# Fitting a minibinder to an FMN-binding protein

The target is a pyridoxamine 5'-phosphate oxidase-related FMN-binding protein from Chloroflexota.

Target sequence: MRYEDQRALRTLIDHNHTAALGTVTADGAPFVSYVLYAVERRAGYDPTFLLLLSRLSAHTGHLLADPRLSLLITAVPTSVADPQALARVTIQGEAVPIAREAPEYPAAKACYLHQLPGQEHLFALPDFTLFRVQLYEARYIGGFGRAFTLDTAKLAAVLTMNIAGPA

Starting minibinder, 63 residues: MSSEEYKEKGLEIIKALLEQAKTAKWGKELKSSANILLKMYEKTGDAEKFYKLASHYYLLSNN

Predicted complex (target, then binder):
């Protein structure tokens, strides 16, 4: 995986903030929904994602019963002539709720709102739960001939690498 | 859209949420969130913001 591929994957993840979320229903079936995410970087930890989800949504009930999830993050569909060449990444992970009274909650909330400032009012609503997503594996397609599987360590390296100025 | 139109549409959304709360599994939480949105509007008087927040909440809670 070249530096150019790593930078493109990093840009795809850091600048999108929208994903298709896959969850597991009570019957073990796949369920897909639309979510926003933020990227959480904490000293001493691998990078994680943050999701802010309503208990009224089906996917929240799924995650509370079975924390396994996937996220599909794509480039803008009109960015390529061939739909099969669209840059995209599938990330496998697990969601853990962050309790409102937990000492790490204010920092996680601030991280989320820094990236998604239009969402601040949702934190005042009692049905929303902030989830931290631990990231285990990713499959990245940057284009034809540019397909990669990243384990936790490689994904963490991409999400924490120094991004130099103009390349 | 005028301020009065924003207020009217926002209140329609709140009415829909309160109706859903009567039969929803998490109806108490839904009702509480709808009332918090109304209180925010009453405090600020900002009808456009009220409509946008109520619409956003409706979409997320029904997602």
């Amino acid at each position: 995986m070249r530096y150019e591929d790593q930078r493109a994957l990093r840009t795809l993840i850091d600048h999108n903030h929208t994903a298709a979320l896959g969850t597991v229903t009570a019957d073990g079936a796949p369920f897909v929904s639309y979510v926003l995410y933020a990227v959480e970087r904490r000293a001493g930890y691998d990078p994680t994602f943050l999701l802010l989800l309503s208990r009224l949504s089906a996917h929240t009930g799924h995650l509370l019963a079975d924390p396994r999830l996937s996220l599909l993050i794509t480039a803008v569909p009109t960015s390529v002539a061939d739909p099969q060449a669209l840059a995209r990444v599938t990330i496998q992970g697990e969601a853990v709720p962050i309790a409102r009274e937990a000492p790490e909650y204010p920092a996680a909330k601030a991280c989320y709102l820094h990236q998604l400032p239009g969402q601040e009012h949702l934190f005042a609503l009692p049905d929303f739960t902030l989830f931290r997503v631990q990231l285990y594996e990713a499959r990245y397609i940057g284009g034809f001939g540019r397909a990669f599987t990243l384990d936790t360590a490689k994904l963490a390296a991409v999400l924490t690498m120094n991004i130099a100025g103009p390349a | 859209m005028s301020s009065e139109e924003y207020k009217e549409k926002g209140l329609e959304i709140i009415k829909a949420l309160l109706e859903q709360a009567k039969t929803a599994k998490w109806g108490k939480e839904l009702k509480s969130s709808a009332n918090i949105l109304l209180k925010m509007y009453e405090k600020t008087g900002d009808a456009e913001k009220f409509y946008k927040l109520a619409s956003h909440y409706y979409l997320l809670s029904n997602n």

The site offers nonpolar surface at target Leu56, Leu122, Leu125, Pro126 and Phe128, alongside the polar groups of Arg55, Ser57, Gln119, His121 and Asp127. The binder faces it with helices 2 and 3 and nearby loop residues.

Nothing here has been measured; every structure and outcome is a prediction. Each candidate is made from the best design so far, called the template, and compared with it.

## 1. Leu37Arg

Leu37, on binder helix 2, rests against target Leu125. With arginine in its place, is the candidate predicted to bind more tightly or more loosely than the template?

Result: More loosely, so Leu37 stays. The candidate cannot be placed reliably on the target, leaving its contacts unknown. A charged side chain is probably a poor partner for the nonpolar Leu125.

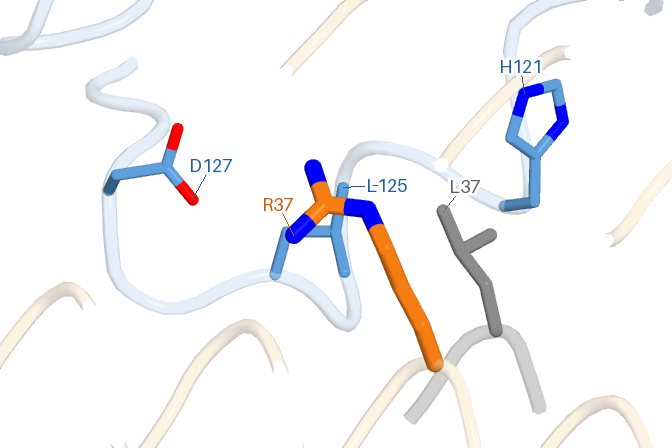
Leu37Arg, with the old side chain in gray, the new one in orange, and target His121, Leu125 and Asp127 in blue. Here and below, any dashes link polar atoms that lie close in one sampled model; a bond that most other predictions lack is treated as absent in the text.

## 2. Tyr57Lys

Tyr57, on binder helix 3, lies against target Leu125, Asp127 and Phe128 and hydrogen-bonds to Asp127. Which way does predicted affinity move with lysine?

Result: Downward, and Tyr57 is kept. No dependable binding geometry emerges. Lysine could in principle pair with an aspartate, but it presumably cannot replace a ring that covers nonpolar surface while positioning a hydroxyl.

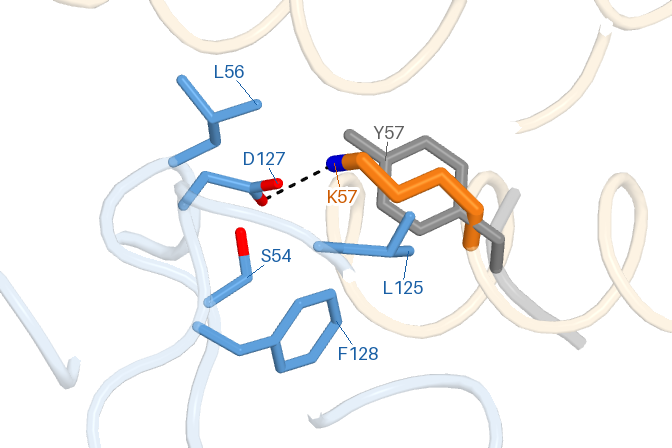
Tyr57Lys beside target Leu56, Leu125, Asp127 and Phe128.

## 3. Ser61Asn

Ser61, late in binder helix 3, touches target Leu56. How well is an asparagine version expected to hold on to the target?

Result: Less well than the template, which stands. How this candidate sits is uncertain. One plausible cost is pressing a larger polar group against a leucine side chain, which offers it no hydrogen bond.

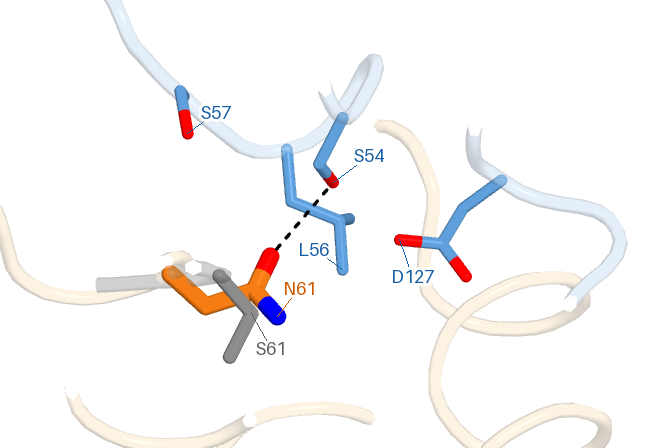
Ser61Asn near target Ser54, Leu56, Ser57 and Asp127.

## 4. Ile36Leu

Ile36, on binder helix 2, meets target Leu125 and Pro126. What happens to predicted affinity when its isomer, leucine, takes over?

Result: It falls, and Ile36 remains. The modelled complex is too uncertain to read contacts from. Both residues are nonpolar and equal in size, so the position of the branch probably matters to the fit.

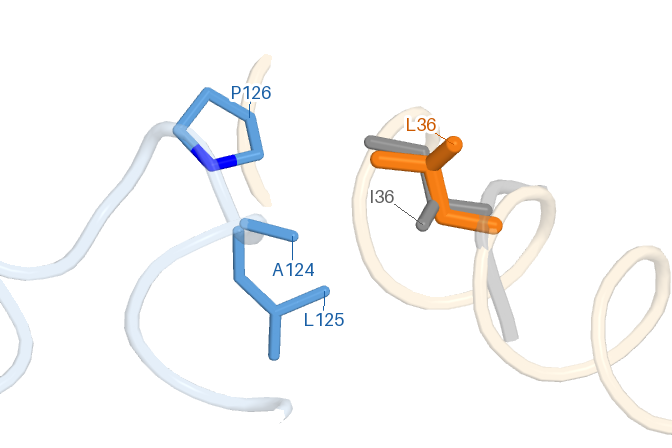
Ile36Leu with target Ala124, Leu125 and Pro126.

## 5. Leu53Asp

Leu53, on binder helix 3, leans on target His121. Should we expect aspartate to be an upgrade or a downgrade?

Result: A predicted upgrade, and this candidate becomes the template. Asp53 keeps the contact with His121 and adds a hydrogen bond to it. The likely benefit is that a carboxylate can accept a bond from the histidine ring, which leucine can only touch.

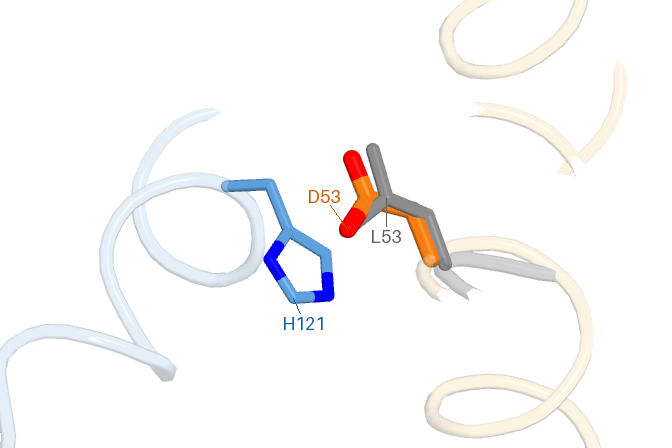
Leu53Asp next to target His121.

## 6. Asn63Leu

Asn63, in the binder's terminal loop, hydrogen-bonds to the backbone of target Tyr34, while its own backbone bonds to target Ser57. In which direction does leucine shift modelled binding?

Result: Downward, so Asn63 stays. Leu63 shows neither bond, forming instead a backbone-to-backbone bond with target Ala58. Its side chain cannot hydrogen-bond, and the new link apparently does not repay the loss.

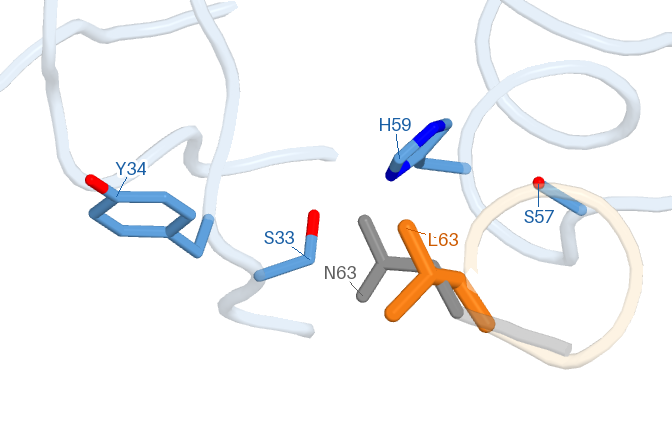
Asn63Leu among target Ser33, Tyr34, Ser57 and His59.

## 7. Ser61Ile

We return to binder Ser61 and its contact with target Leu56. Does isoleucine make predicted binding tighter or looser?

Result: Much tighter, and Ile61 enters the template. It lies against the same leucine, and the gain comes even though binder Asn63 loses its backbone bond to target Ser57. Taken with the asparagine result, this suggests that the position rewards nonpolar bulk, and that added size alone is not enough.

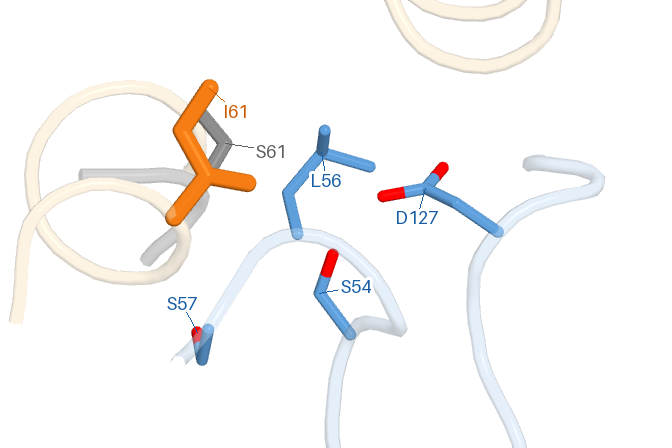
Ser61Ile near target Ser54, Leu56, Ser57 and Asp127.

## 8. Ser32Glu

Ser32, on binder helix 2, only grazes target Pro126. Where does computed affinity go with glutamate?

Result: Essentially nowhere, and the template keeps serine. Glu32 makes fuller contact with Pro126, but proline offers its charge no partner, and a touch at the rim of the site may be worth little.

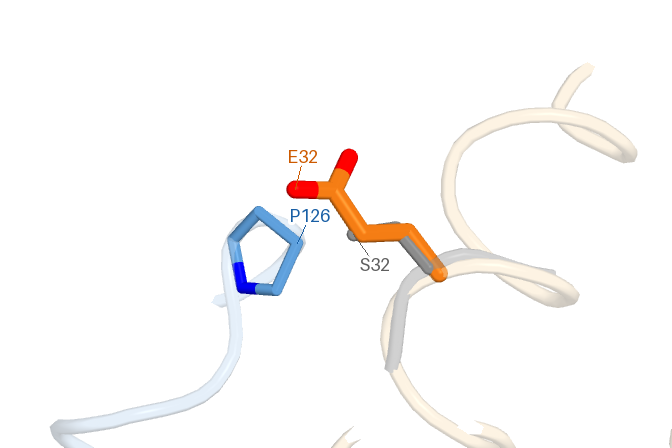
Ser32Glu beside target Pro126.

## 9. His56Asn

In the starting design, His56 of binder helix 3 reaches target Gln119, His121 and Leu122, but in the current template it has no persistent contact. How well is asparagine expected to hold on?

Result: Better, and the mutation is carried forward. Asn56 hydrogen-bonds to Gln119 and His121 and nestles against the latter, while binder Met40 loses touch with that histidine. The compact amide seems to fit this polar patch better than the ring does.

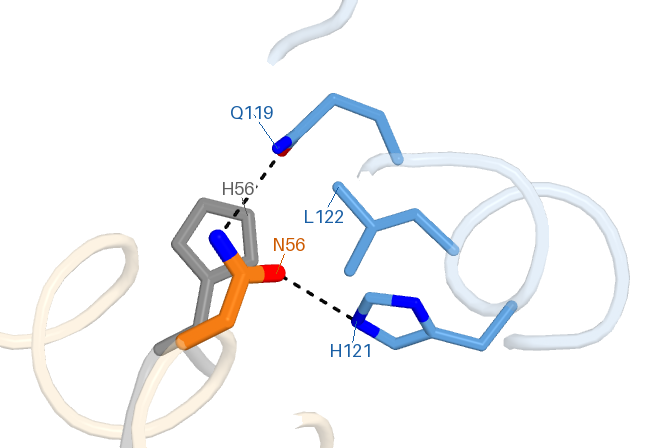
His56Asn with target Gln119, His121 and Leu122.

## 10. Trp26Tyr

Trp26, in a binder loop, covers target Arg55 and Leu56. How does predicted affinity respond to tyrosine?

Result: It holds about steady, so Trp26 stays. Tyr26 touches both residues and adds a hydrogen bond to Arg55. That bond may offset the smaller ring, or either aromatic may simply provide enough cover.

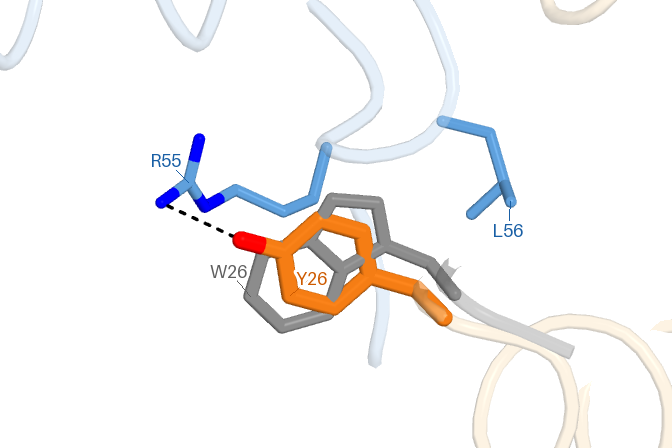
Trp26Tyr alongside target Arg55 and Leu56.

## 11. Ser32Glu

Binder Ser32 still just brushes target Pro126, but the template now carries Asn56. Is glutamate a step up or down in this setting?

Result: Neither; the prediction is essentially a lateral move, and it is not adopted. Glu32 again settles against Pro126, apparently indifferent to the change on helix 3.

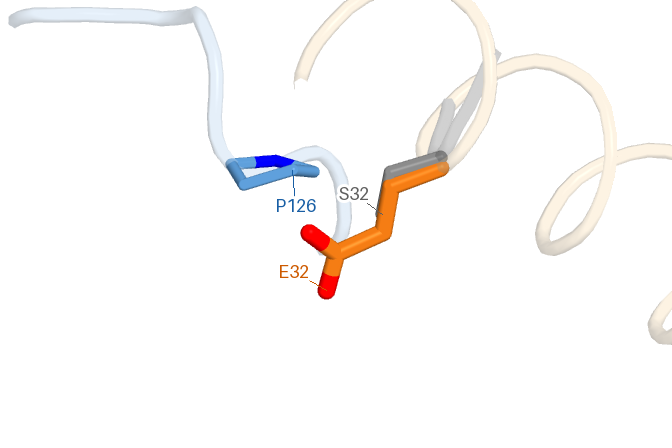
Ser32Glu with target Pro126.

## 12. Ser32Arg

The same binder serine, at the fringe of target Pro126, now becomes a positively charged arginine. In which direction, if any, does modelled binding change?

Result: There is no clear change, and Ser32 remains. Arg32 rests on Pro126, as glutamate does. Since opposite charges fare alike, this position probably lies largely in solvent.

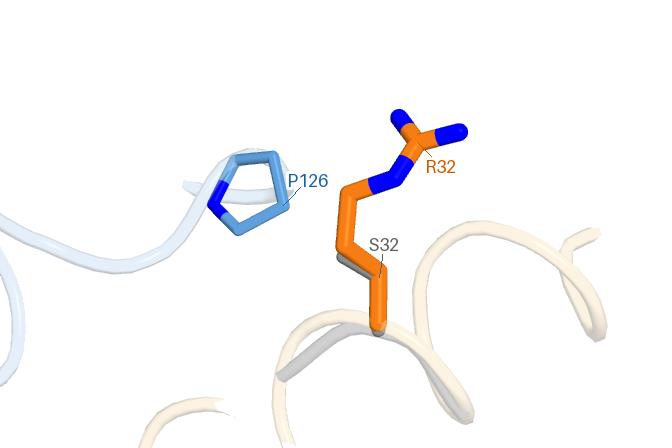
Ser32Arg beside target Pro126.

## 13. Asp53Tyr

Binder Asp53 both touches and hydrogen-bonds to target His121. Is a tyrosine candidate predicted to bind more tightly or more loosely?

Result: More loosely, so aspartate stays. Tyr53 touches His121 without bonding to it. Binder Asn56 also loses its bond to target Gln119 and its packing against His121, while binder Met40 regains contact with the histidine. The large ring appears to unsettle the whole polar cluster.

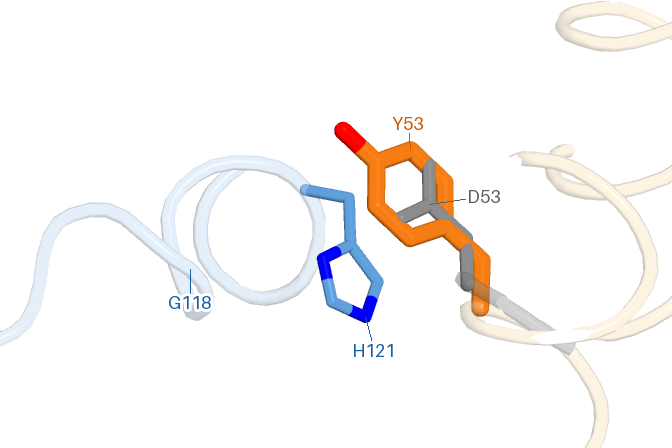
Asp53Tyr near target Gly118 and His121.

## 14. Leu60Ile

Leu60, on binder helix 3, sits against target Leu122 and Phe128, and its backbone hydrogen-bonds to target Ser57. Which way does isoleucine move computed affinity?

Result: Upward, and Ile60 joins the template. It has the same partners and the same backbone bond, so the contacts do not explain the gain. A closer match in shape is one possibility.

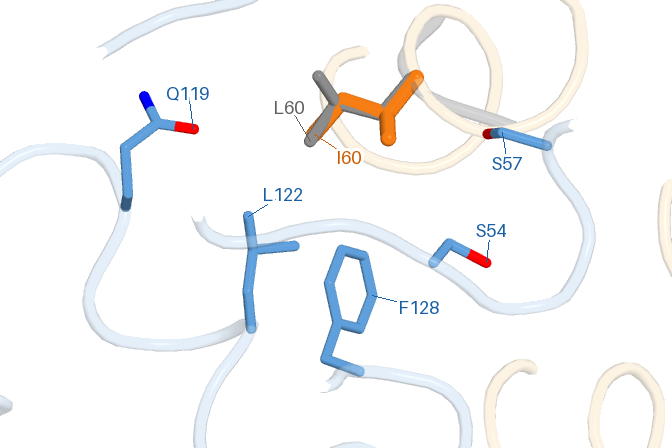
Leu60Ile among target Ser57, Gln119, Leu122 and Phe128.

## 15. Asp53Thr

Threonine, small and polar but uncharged, replaces binder Asp53, a hydrogen-bonding partner of target His121. How well is this candidate expected to hold on?

Result: Less well, and the template is unchanged. Thr53 still touches His121 but makes no bond to it. Polarity alone seems insufficient; the reach or charge of the carboxylate probably matters.

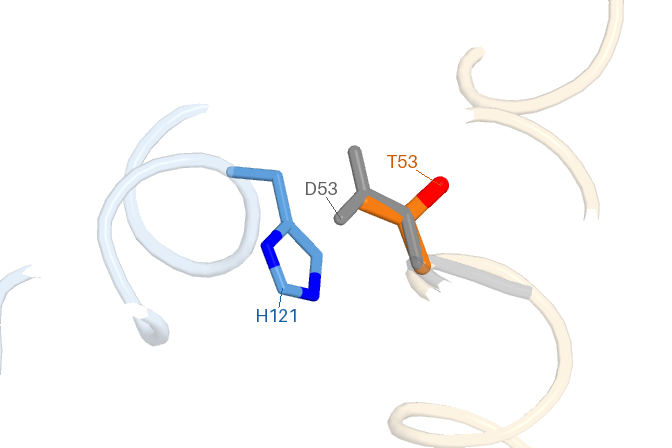
Asp53Thr next to target His121.

## 16. Asn56Val

Binder Asn56 bonds to target Gln119 and His121 and lies against the histidine. What does valine do to predicted affinity?

Result: It falls, so Asn56 is retained. Val56 finds no lasting contact, and binder Asp53 loses its bond to His121 as binder Met40 returns to that residue. This suggests that the amide both supplies its own bonds and supports its neighbour's.

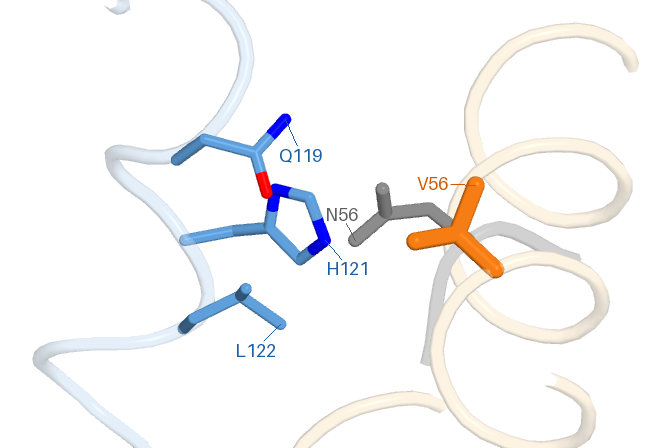
Asn56Val with target Gln119, His121 and Leu122.

## 17. Asp53Leu

Binder Asp53, bonded to target His121, reverts to the starting leucine. In the present template, should we expect an upgrade or a downgrade?

Result: A predicted downgrade, and Asp53 stays. Leu53 touches His121 without a hydrogen bond; binder Asn56 stops packing against the histidine, and binder Met40 resumes. As with tyrosine and threonine, the missing bond is the likeliest cause.

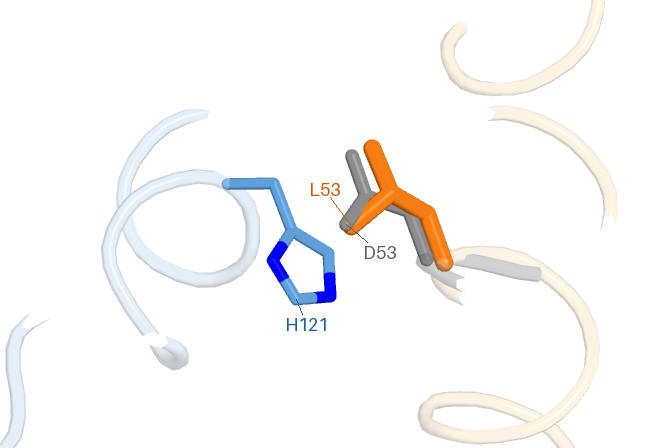
Asp53Leu beside target His121.

## What the target wants from a binder

The best design overall is candidate 14, which carries Leu53Asp/His56Asn/Leu60Ile/Ser61Ile. It is predicted to bind far better than the start, and its interface is modelled with confidence.

Final sequence: MSSEEYKEKGLEIIKALLEQAKTAKWGKELKSSANILLKMYEKTGDAEKFYKDASNYYLIINN

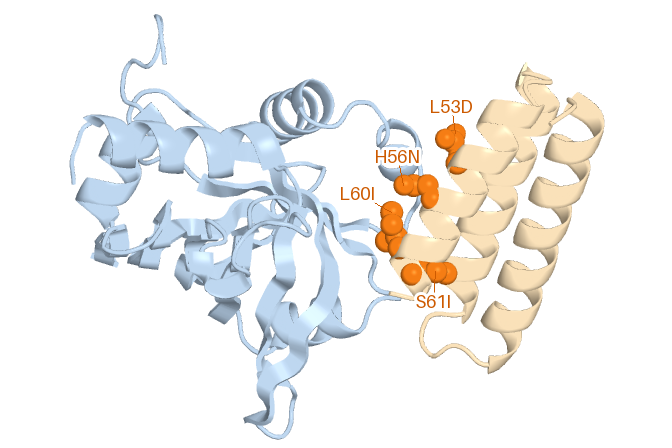
The final complex, with the target in pale blue, the binder in pale orange and the side chains that differ from the start as orange spheres.

The predictions favor well-shaped hydrophobic side chains over the target's nonpolar surface. Binder Ile61, against target Leu56, brings the largest single gain, and binder Ile60 suits target Leu122 and Phe128. Around target Leu125, binder Ile36, Leu37 and Tyr57 each outperform the one alternative tried.

At the polar patch, they favor short hydrogen-bonding side chains: binder Asp53 for target His121, and binder Asn56 for target Gln119 and His121. Binder Asn63 likewise serves the backbone of target Tyr34. There is more freedom at binder position 26, which accepts tryptophan or tyrosine, and at 32, which accepts serine or either charge.

In the binder, the predictions argue against arginine at 37, lysine at 57, a polar residue at 61, and side chains that give up the hydrogen bonds at 53, 56 or 63. They also caution against treating leucine and isoleucine as interchangeable, since isoleucine is preferred at both 36 and 60.